# Designing a nanobody against a Desulfobulbaceae PDZ domain

The target is a PDZ domain-containing protein from Desulfobulbaceae, and the sequence used here may be just one domain of it.

Target sequence: MGLALQELTSELAKQFGYDKGQGILITQITPNSPADSVGIQAGQLIEEVNRVRVHSVADLKKAVKKGKNPNQLLLRIRAGEYSKYVVLRIEK

The binder is a nanobody (VHH), numbered sequentially along its chain rather than by an antibody scheme.

Starting design: QVQLVESGGGLVQPGGSLRLSCAASGFTFSENVMSWVRQAPGEGFEWVSSITPEGEVHDGDSAKGRFTTSRDDAKNTLYLQMSNLQPEDTGVYYCATIRVDESLVLSASWGQGTQVTVSS

Predicted complex (target, then binder):
Amino acid sequence: MGLALQELTSELAKQFGYDKGQGILITQITPNSPADSVGIQAGQLIEEVNRVRVHSVADLKKAVKKGKNPNQLLLRIRAGEYSKYVVLRIEK
Amino acid sequence: QVQLVESGGGLVQPGGSLRLSCAASGFTFSENVMSWVRQAPGEGFEWVSSITPEGEVHDGDSAKGRFTTSRDDAKNTLYLQMSNLQPEDTGVYYCATIRVDESLVLSASWGQGTQVTVSS
């Protein structure tokens, strides 16, 4: 997948200009990964997984378990002032 | 270190049956969705089926009516019972899971695959 994640602490929310609990912070993108190929960048947030709103890593873990087609994930990503939907596909 | 090891593949005649197994270790198997994915020669990956921790099965188009997916959480094992196999079912069958690890990396883990060959 190519995503490293972190809880959006109040300190990190302030640092990146987000609200506390707005989403899960993306801290690293693996070059040439599925995440890289769809344009996800470090510093952006995951706001939804499979159309389920997530506010914490615990929410994200639960939402990943609810996917009906597990060879892909539908993510809503906050990129700057706007959010976009991207699809990550399972690859070897 | 997550490990997924598929077995049970082989050569069968059209109309035959096979039961695939996937032995899992290195994570809490009972808490994760487990999936079967296949790849025919020269093709991309095709989702076959998934089973949730609660035992709910979701089938892809290729599996409906012919394949039964199950799990045994006590043995950390995922199963695929295939029946009425046809030549188009030929391919490598992988088990896979998506999880967030202790380092907070969202990742997919795959087994090495087991070959299924259906030949008349």
């Amino acid at each position: 997948m190519g995503l490293a994640l972190q809880e959006l602490t109040s300190e990190l929310a302030k640092q990146f200009g987000y609200d506390k609990g707005q989403g899960i912070l993306i801290t690293q993108i693996t070059p040439n990964s599925p995440a890289d190929s769809v344009g996800i960048q470090a510093g952006q947030l995951i706001e939804e997984v499979n159309r389920v709103r997530v506010h914490s890593v615990a929410d994200l873990k639960k939402a990943v378990k609810k996917g009906k087609n597990p060879n892909q994930l539908l993510l809503r990503i906050r990129a700057g002032e706007y959010s976009k939907y991207v699809v990550l596909r399972i690859e070897k | 270190q997550v490990q997924l090891v598929e077995s049970g593949g082989g050569l069968v005649q059209p109309g035959g049956s096979l039961r695939l197994s996937c032995a899992a270790s290195g994570f809490t198997f009972s808490e994760n969705v487990m999936s079967w994915v296949r790849q025919a020669p020269g093709e991309g990956f095709e989702w076959v089926s998934s089973i949730t921790p609660e035992g709910e099965v979701h089938d892809g188009d290729s599996a409906k009516g012919r394949f039964t997916t199950s799990r045994d959480d006590a043995k950390n094992t995922l199963y695929l019972q295939m029946s009425n196999l046809q030549p188009e079912d030929t391919g490598v069958y992988y088990c896979a899971t998506i999880r967030v690890d202790e380092s907070l990396v969202l990742s997919a883990s795959w087994g090495q695959g087991t070959q299924v060959t259906v030949s008349s």

The target's site comprises an N-terminal strand (G2 to Q6), a helix running through V57 to K65, the following loop (K66 to N71), and nearby L73, I90 and K92. Initially, the binder's CDR3 pairs with the strand, while CDR1, CDR2 and the framework meet the helix end and loop. All structures and outcomes here are computed, and none has been confirmed by experiment.

## V33R and H58N

Together, V33R in CDR1 and H58N in CDR2 are predicted to strengthen binding, and both carry forward. Valine only packed against target K65, whereas arginine also reaches P70 and hydrogen-bonds to the backbone of V64, K66 and G67. Exposed carbonyls at a helix end are natural partners for arginine. N58 largely gives up histidine's contact with target K68. Neither edit can take sole credit.

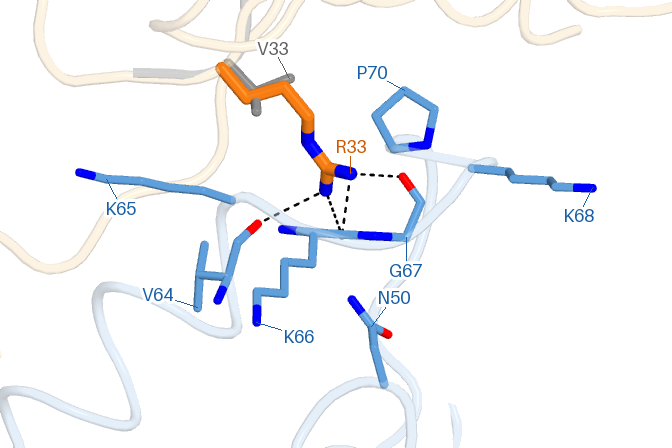
V33R beside target V64 to K68 and P70, with the old side chain gray, the new one orange and target residues blue. In every panel, a dashed line is a polar contact in that particular model; some don't hold up in repeat predictions, and the text doesn't count them.

## L106G

L106G in CDR3 is predicted to bind far more weakly than the current lead, and is dropped. Leucine packed against target M1, L3 and L73 while pairing with L3's backbone. With glycine there is no reliable placement, perhaps because it removes a hydrophobic anchor and loosens the strand.

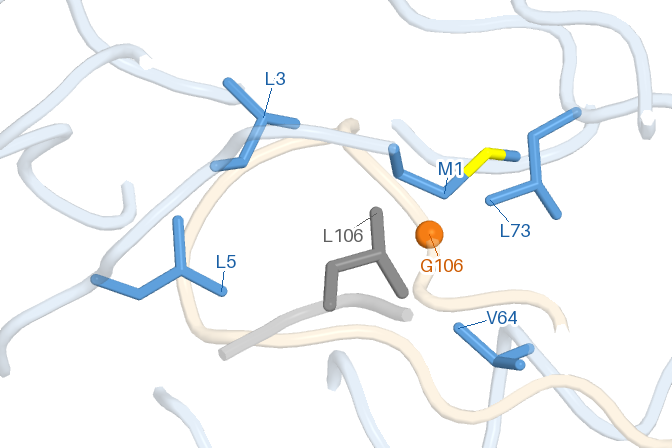
L106G laid onto the earlier design's pose, near target M1, L3 and L73.

## I98L

The CDR3 edit I98L is predicted to strengthen binding and joins the current lead. Leucine keeps isoleucine's contacts with target V64, L73 and I90 and adds M1, although binder L106 loses L73 and A108 loses I90. Branching farther from the backbone may fit this hydrophobic patch better.

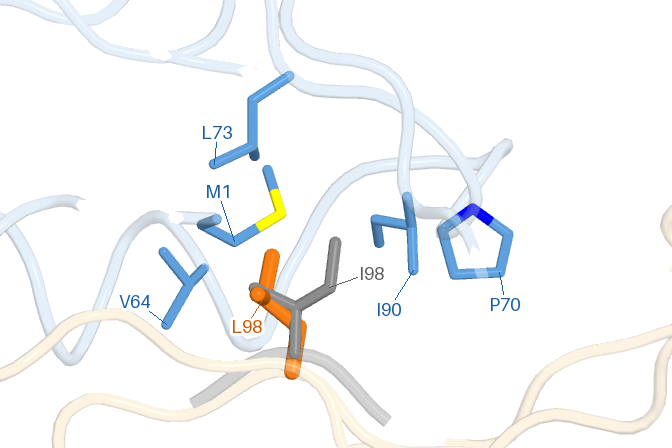
I98L among target M1, V64, L73 and I90.

## T52D

With T52D in CDR2, the design is predicted to bind more tightly and becomes the current lead. Threonine only grazed target K65. Aspartate forms a salt bridge with K66, and binder E54 now does too. Charge complementarity with this lysine-rich stretch is the likely explanation.

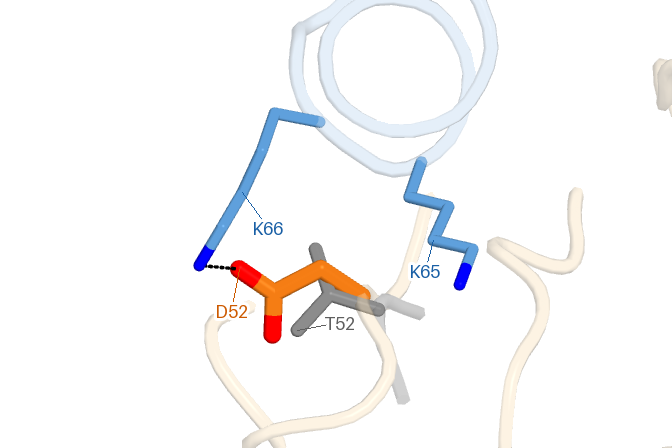
T52D beside target K65 and K66.

## L104Y

L104Y in CDR3 leaves predicted binding about the same and is not kept. Tyrosine preserves leucine's packing and backbone hydrogen bond with target L5 and adds contact with V57. The extra surface apparently buys little.

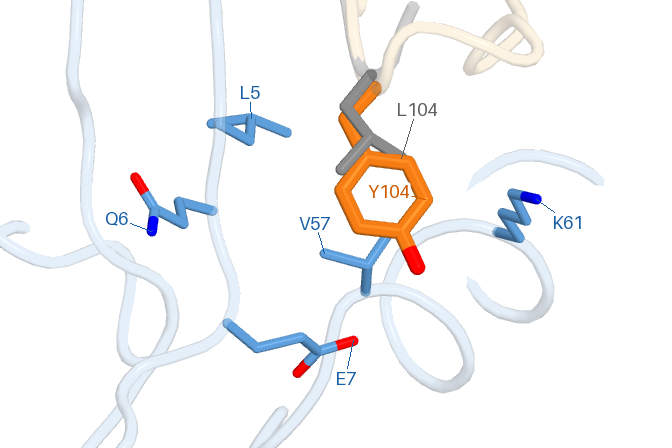
L104Y near target L5 and V57.

## R33L

Predicted binding is essentially unchanged by R33L, so arginine stays. Leucine still packs against target K65 and G67 but loses the contact and backbone hydrogen bond with K66. This suggests that packing can suffice here, and cautions against crediting the earlier gain to arginine's hydrogen bonds.

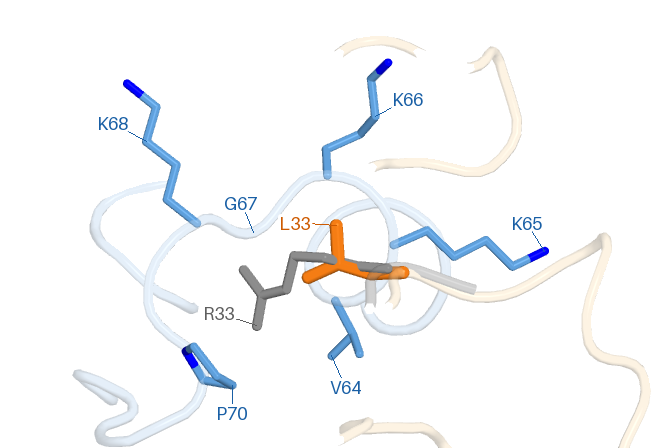
R33L against target K65, K66 and G67.

## R33T and L106E

Combining R33T with L106E is predicted to weaken binding greatly, and both are discarded. The nanobody cannot be placed with confidence. Threonine may be too short to follow arginine along target K65 to G67, while glutamate puts a charge where leucine met hydrophobic M1 and L3. Either could be responsible.

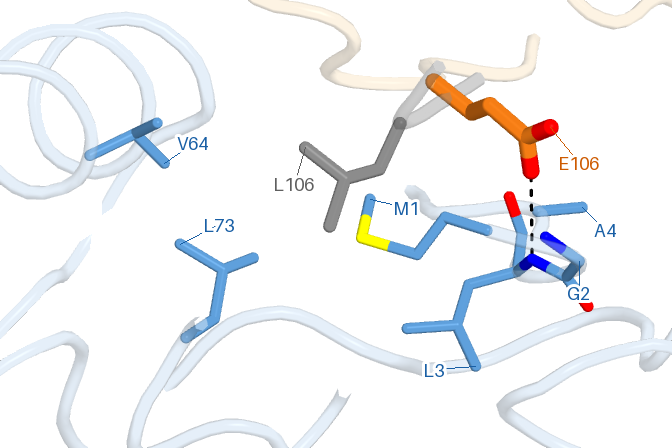
L106E near target M1, G2 and L3.

## S35N and L98A

The design with S35N in CDR1 and L98A is predicted to bind much more weakly and is set aside. Asparagine packs against target P70 as serine did. Alanine, however, only brushes M1 and V64 and loses L73 and I90. An underfilled hydrophobic patch is plausible, though the edits are not separated.

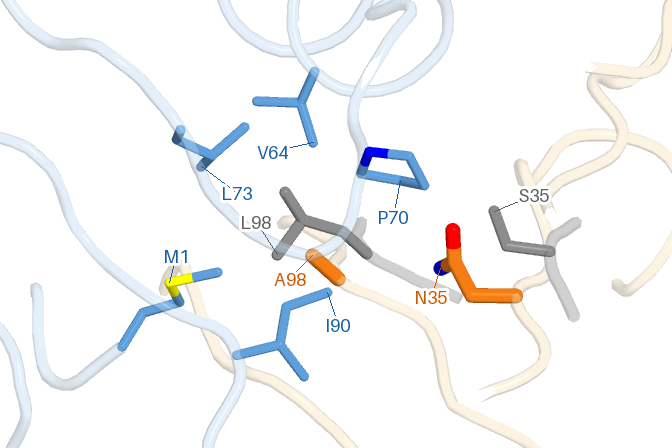
L98A and S35N near target V64, P70, L73 and I90.

## S107I

S107I in CDR3 is predicted to weaken binding sharply, so serine remains. Both side chains make only marginal contact with target M1, and neighboring binder residues even gain packing. The contacts do not explain the loss.

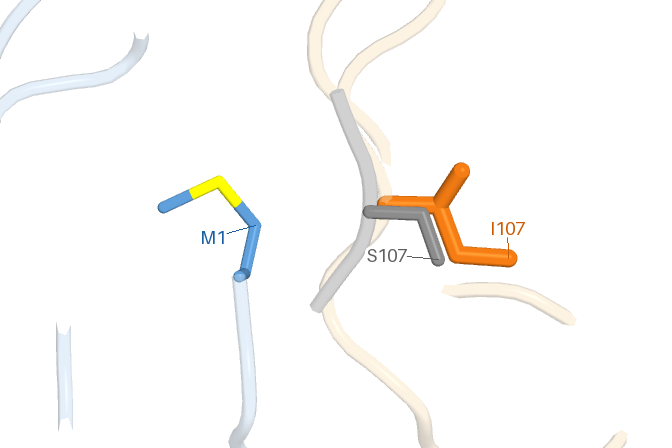
S107I beside target M1.

## S103A and A108V

Two CDR3 edits, S103A and A108V, are together predicted to strengthen binding greatly, and both enter the current lead. Position 103 has no consistent target contact before or after. Valine packs against target I90, which alanine only skimmed, although binder L98 gives up that contact. Binder R33 gains a hydrogen bond to K68's backbone, V105 meets G2 and W110 meets N71. Better hydrophobic filling may contribute, but so may an effect of A103 on loop shape.

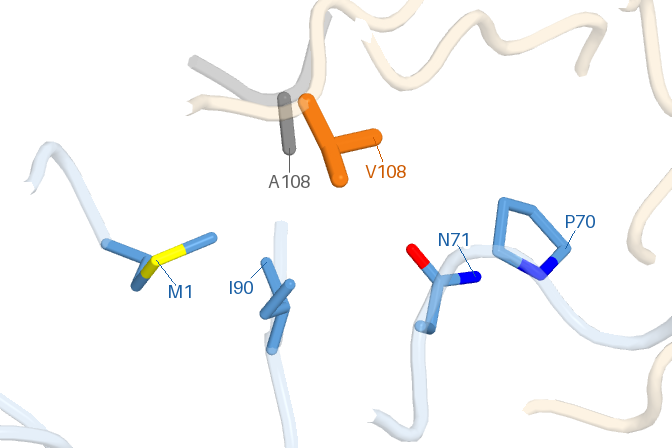
A108V near target M1, N71 and I90.

## R33Y and L104Y

Paired, R33Y and L104Y are predicted to bind far more weakly, and neither is kept. Y33 packs against target K65 and G67 but loses all of arginine's backbone hydrogen bonds, and the salt bridges from binder D52 and E54 to K66 disappear. Y104 again holds L5 and adds V57. Since L104Y was neutral in an earlier lead, suspicion falls on the ring at 33, which may disturb its neighbors.

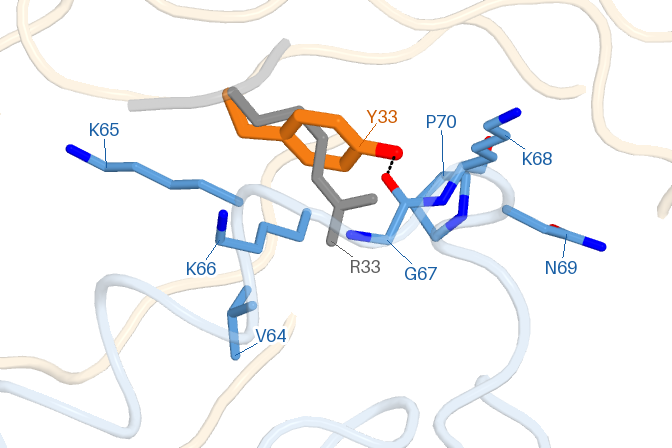
R33Y beside target V64 to K68.

## L104T and L106W

A large loss of predicted binding follows L104T with L106W, and the current lead stands. The two leucines packed against target L5 and L3 while pairing with the strand's backbone, and the variant has no dependable pose. Threonine may cover too little, tryptophan may crowd the site, or both.

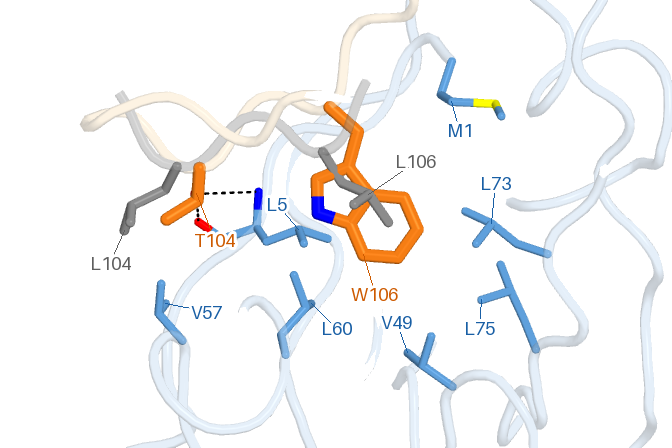
L106W and L104T near target M1, L5, L60 and L73.

## E31R and S107T

E31R in CDR1 together with S107T is predicted to weaken binding considerably, and both are dropped. Position 31 only grazes target K65 either way, and threonine loses serine's faint contact with M1 and G2. Binder R33 also loses its bond to K68, and V105 its contact with G2. Repulsion from the target's lysines is conceivable, but the contacts do not settle the cause.

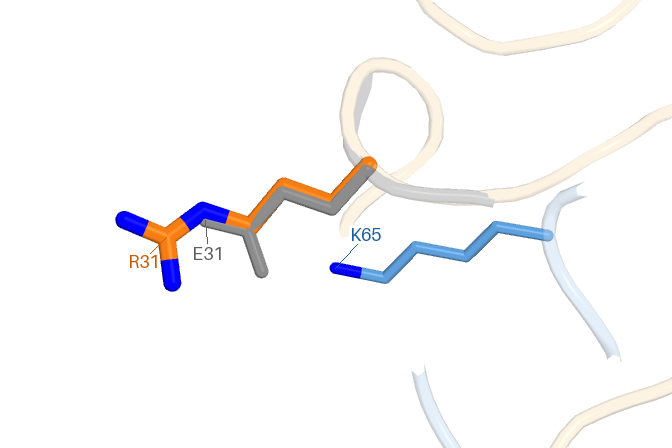
E31R near target K65.

## S50I and L98V

With S50I in CDR2 and L98V, the design is predicted to bind much more weakly and is not adopted. Isoleucine cannot make serine's hydrogen bond to the target K68 backbone and packs against P70 instead, while binder R33 loses its bonds to K66 and K68. The shorter V98 keeps V64 but trades L73 for I90. Lost loop bonding and poorer filling could both contribute.

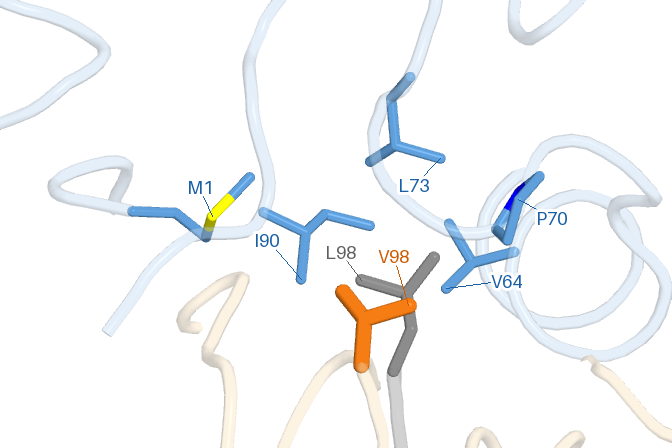
L98V among target V64, L73 and I90.

## V105F

V105F in CDR3 is predicted to weaken binding, so valine stays. Packing moves from target G2 and A4 to L3 and A4, while binder L106 shifts from L3 to L73 and L98 loses L73. The ring seems to unsettle the neighboring leucines.

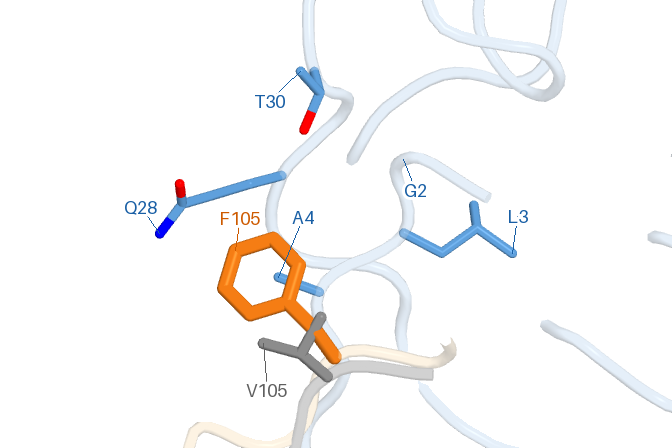
V105F beside target G2, L3 and A4.

## R99N

The CDR3 edit R99N is predicted to weaken binding severely and is discarded. Arginine made only a glancing contact with target V64, yet the variant yields no trustworthy pose. The contacts cannot account for this, though arginine might support the loop's conformation.

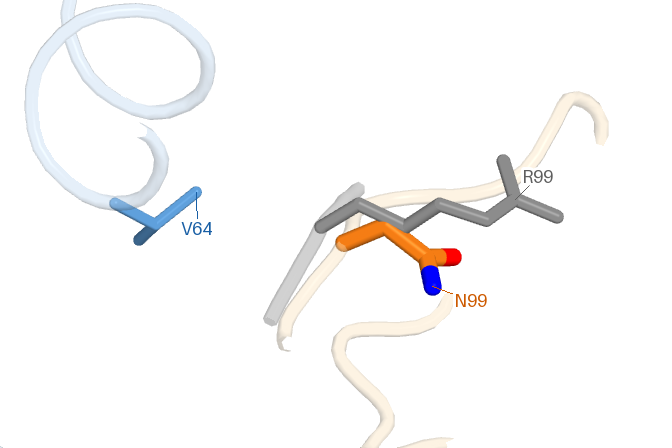
R99N near target V64.

## S107W

S107W is predicted to bind far more weakly, leaving the current lead in place. Serine only brushed target M1 and G2, and with tryptophan the binder's position is uncertain. Every design with a larger residue at 107 fares poorly, hinting at a constraint on space or backbone shape.

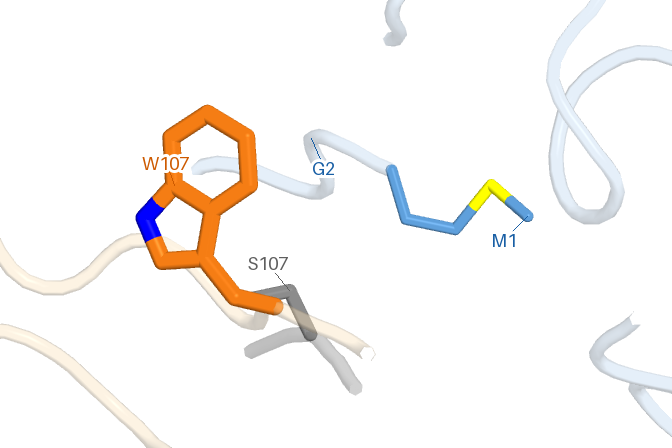
S107W beside target M1 and G2.

## The final design

The best design carries V33R, T52D, H58N, I98L, S103A and A108V. It is predicted to bind far more tightly than the start, with a confidently modelled interface.

Final sequence: QVQLVESGGGLVQPGGSLRLSCAASGFTFSENRMSWVRQAPGEGFEWVSSIDPEGEVNDGDSAKGRFTTSRDDAKNTLYLQMSNLQPEDTGVYYCATLRVDEALVLSVSWGQGTQVTVSS

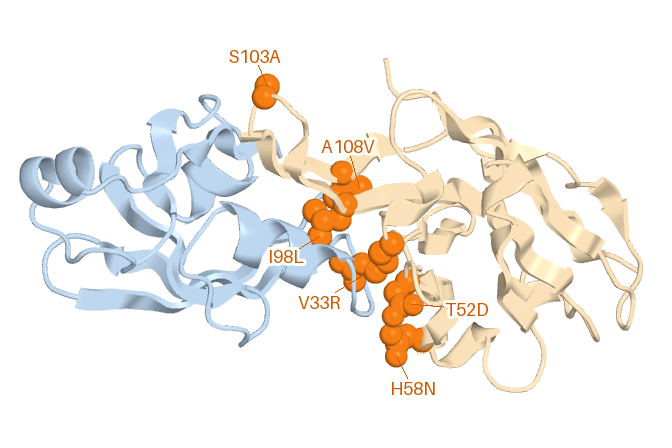
The final complex, with the target pale blue, the binder pale orange and side chains that differ from the start as orange spheres.

## What this target wants

The predictions favor a CDR3 that pairs with the target's N-terminal strand and presents medium-sized aliphatic side chains. Binder L104 and L106 meet target L5 and L3, with V105 over G2 and A4. L98 covers V64 and L73, and V108, introduced alongside A103, covers I90. Tyrosine is tolerated at 104 in an earlier lead, without benefit.

At the helix end and loop, the predictions favor acidic residues at binder 52 and 54 facing target K66. Position 33 suits arginine, although leucine does about as well when tested. Binder S50 and N58 hydrogen-bond to the loop backbone, while framework W47 packs against the loop and W110 against N71 and K92.

On predicted binding, the changes to avoid are glycine at 106, phenylalanine at 105, bulk at 107 and asparagine at 99. Smaller residues at 98, glutamate or tryptophan at 106, and threonine or tyrosine at 33 also look unfavorable, though they appear only in paired edits. Positions 99 and 107 show that a residue can matter to the prediction while making almost no contact with the target.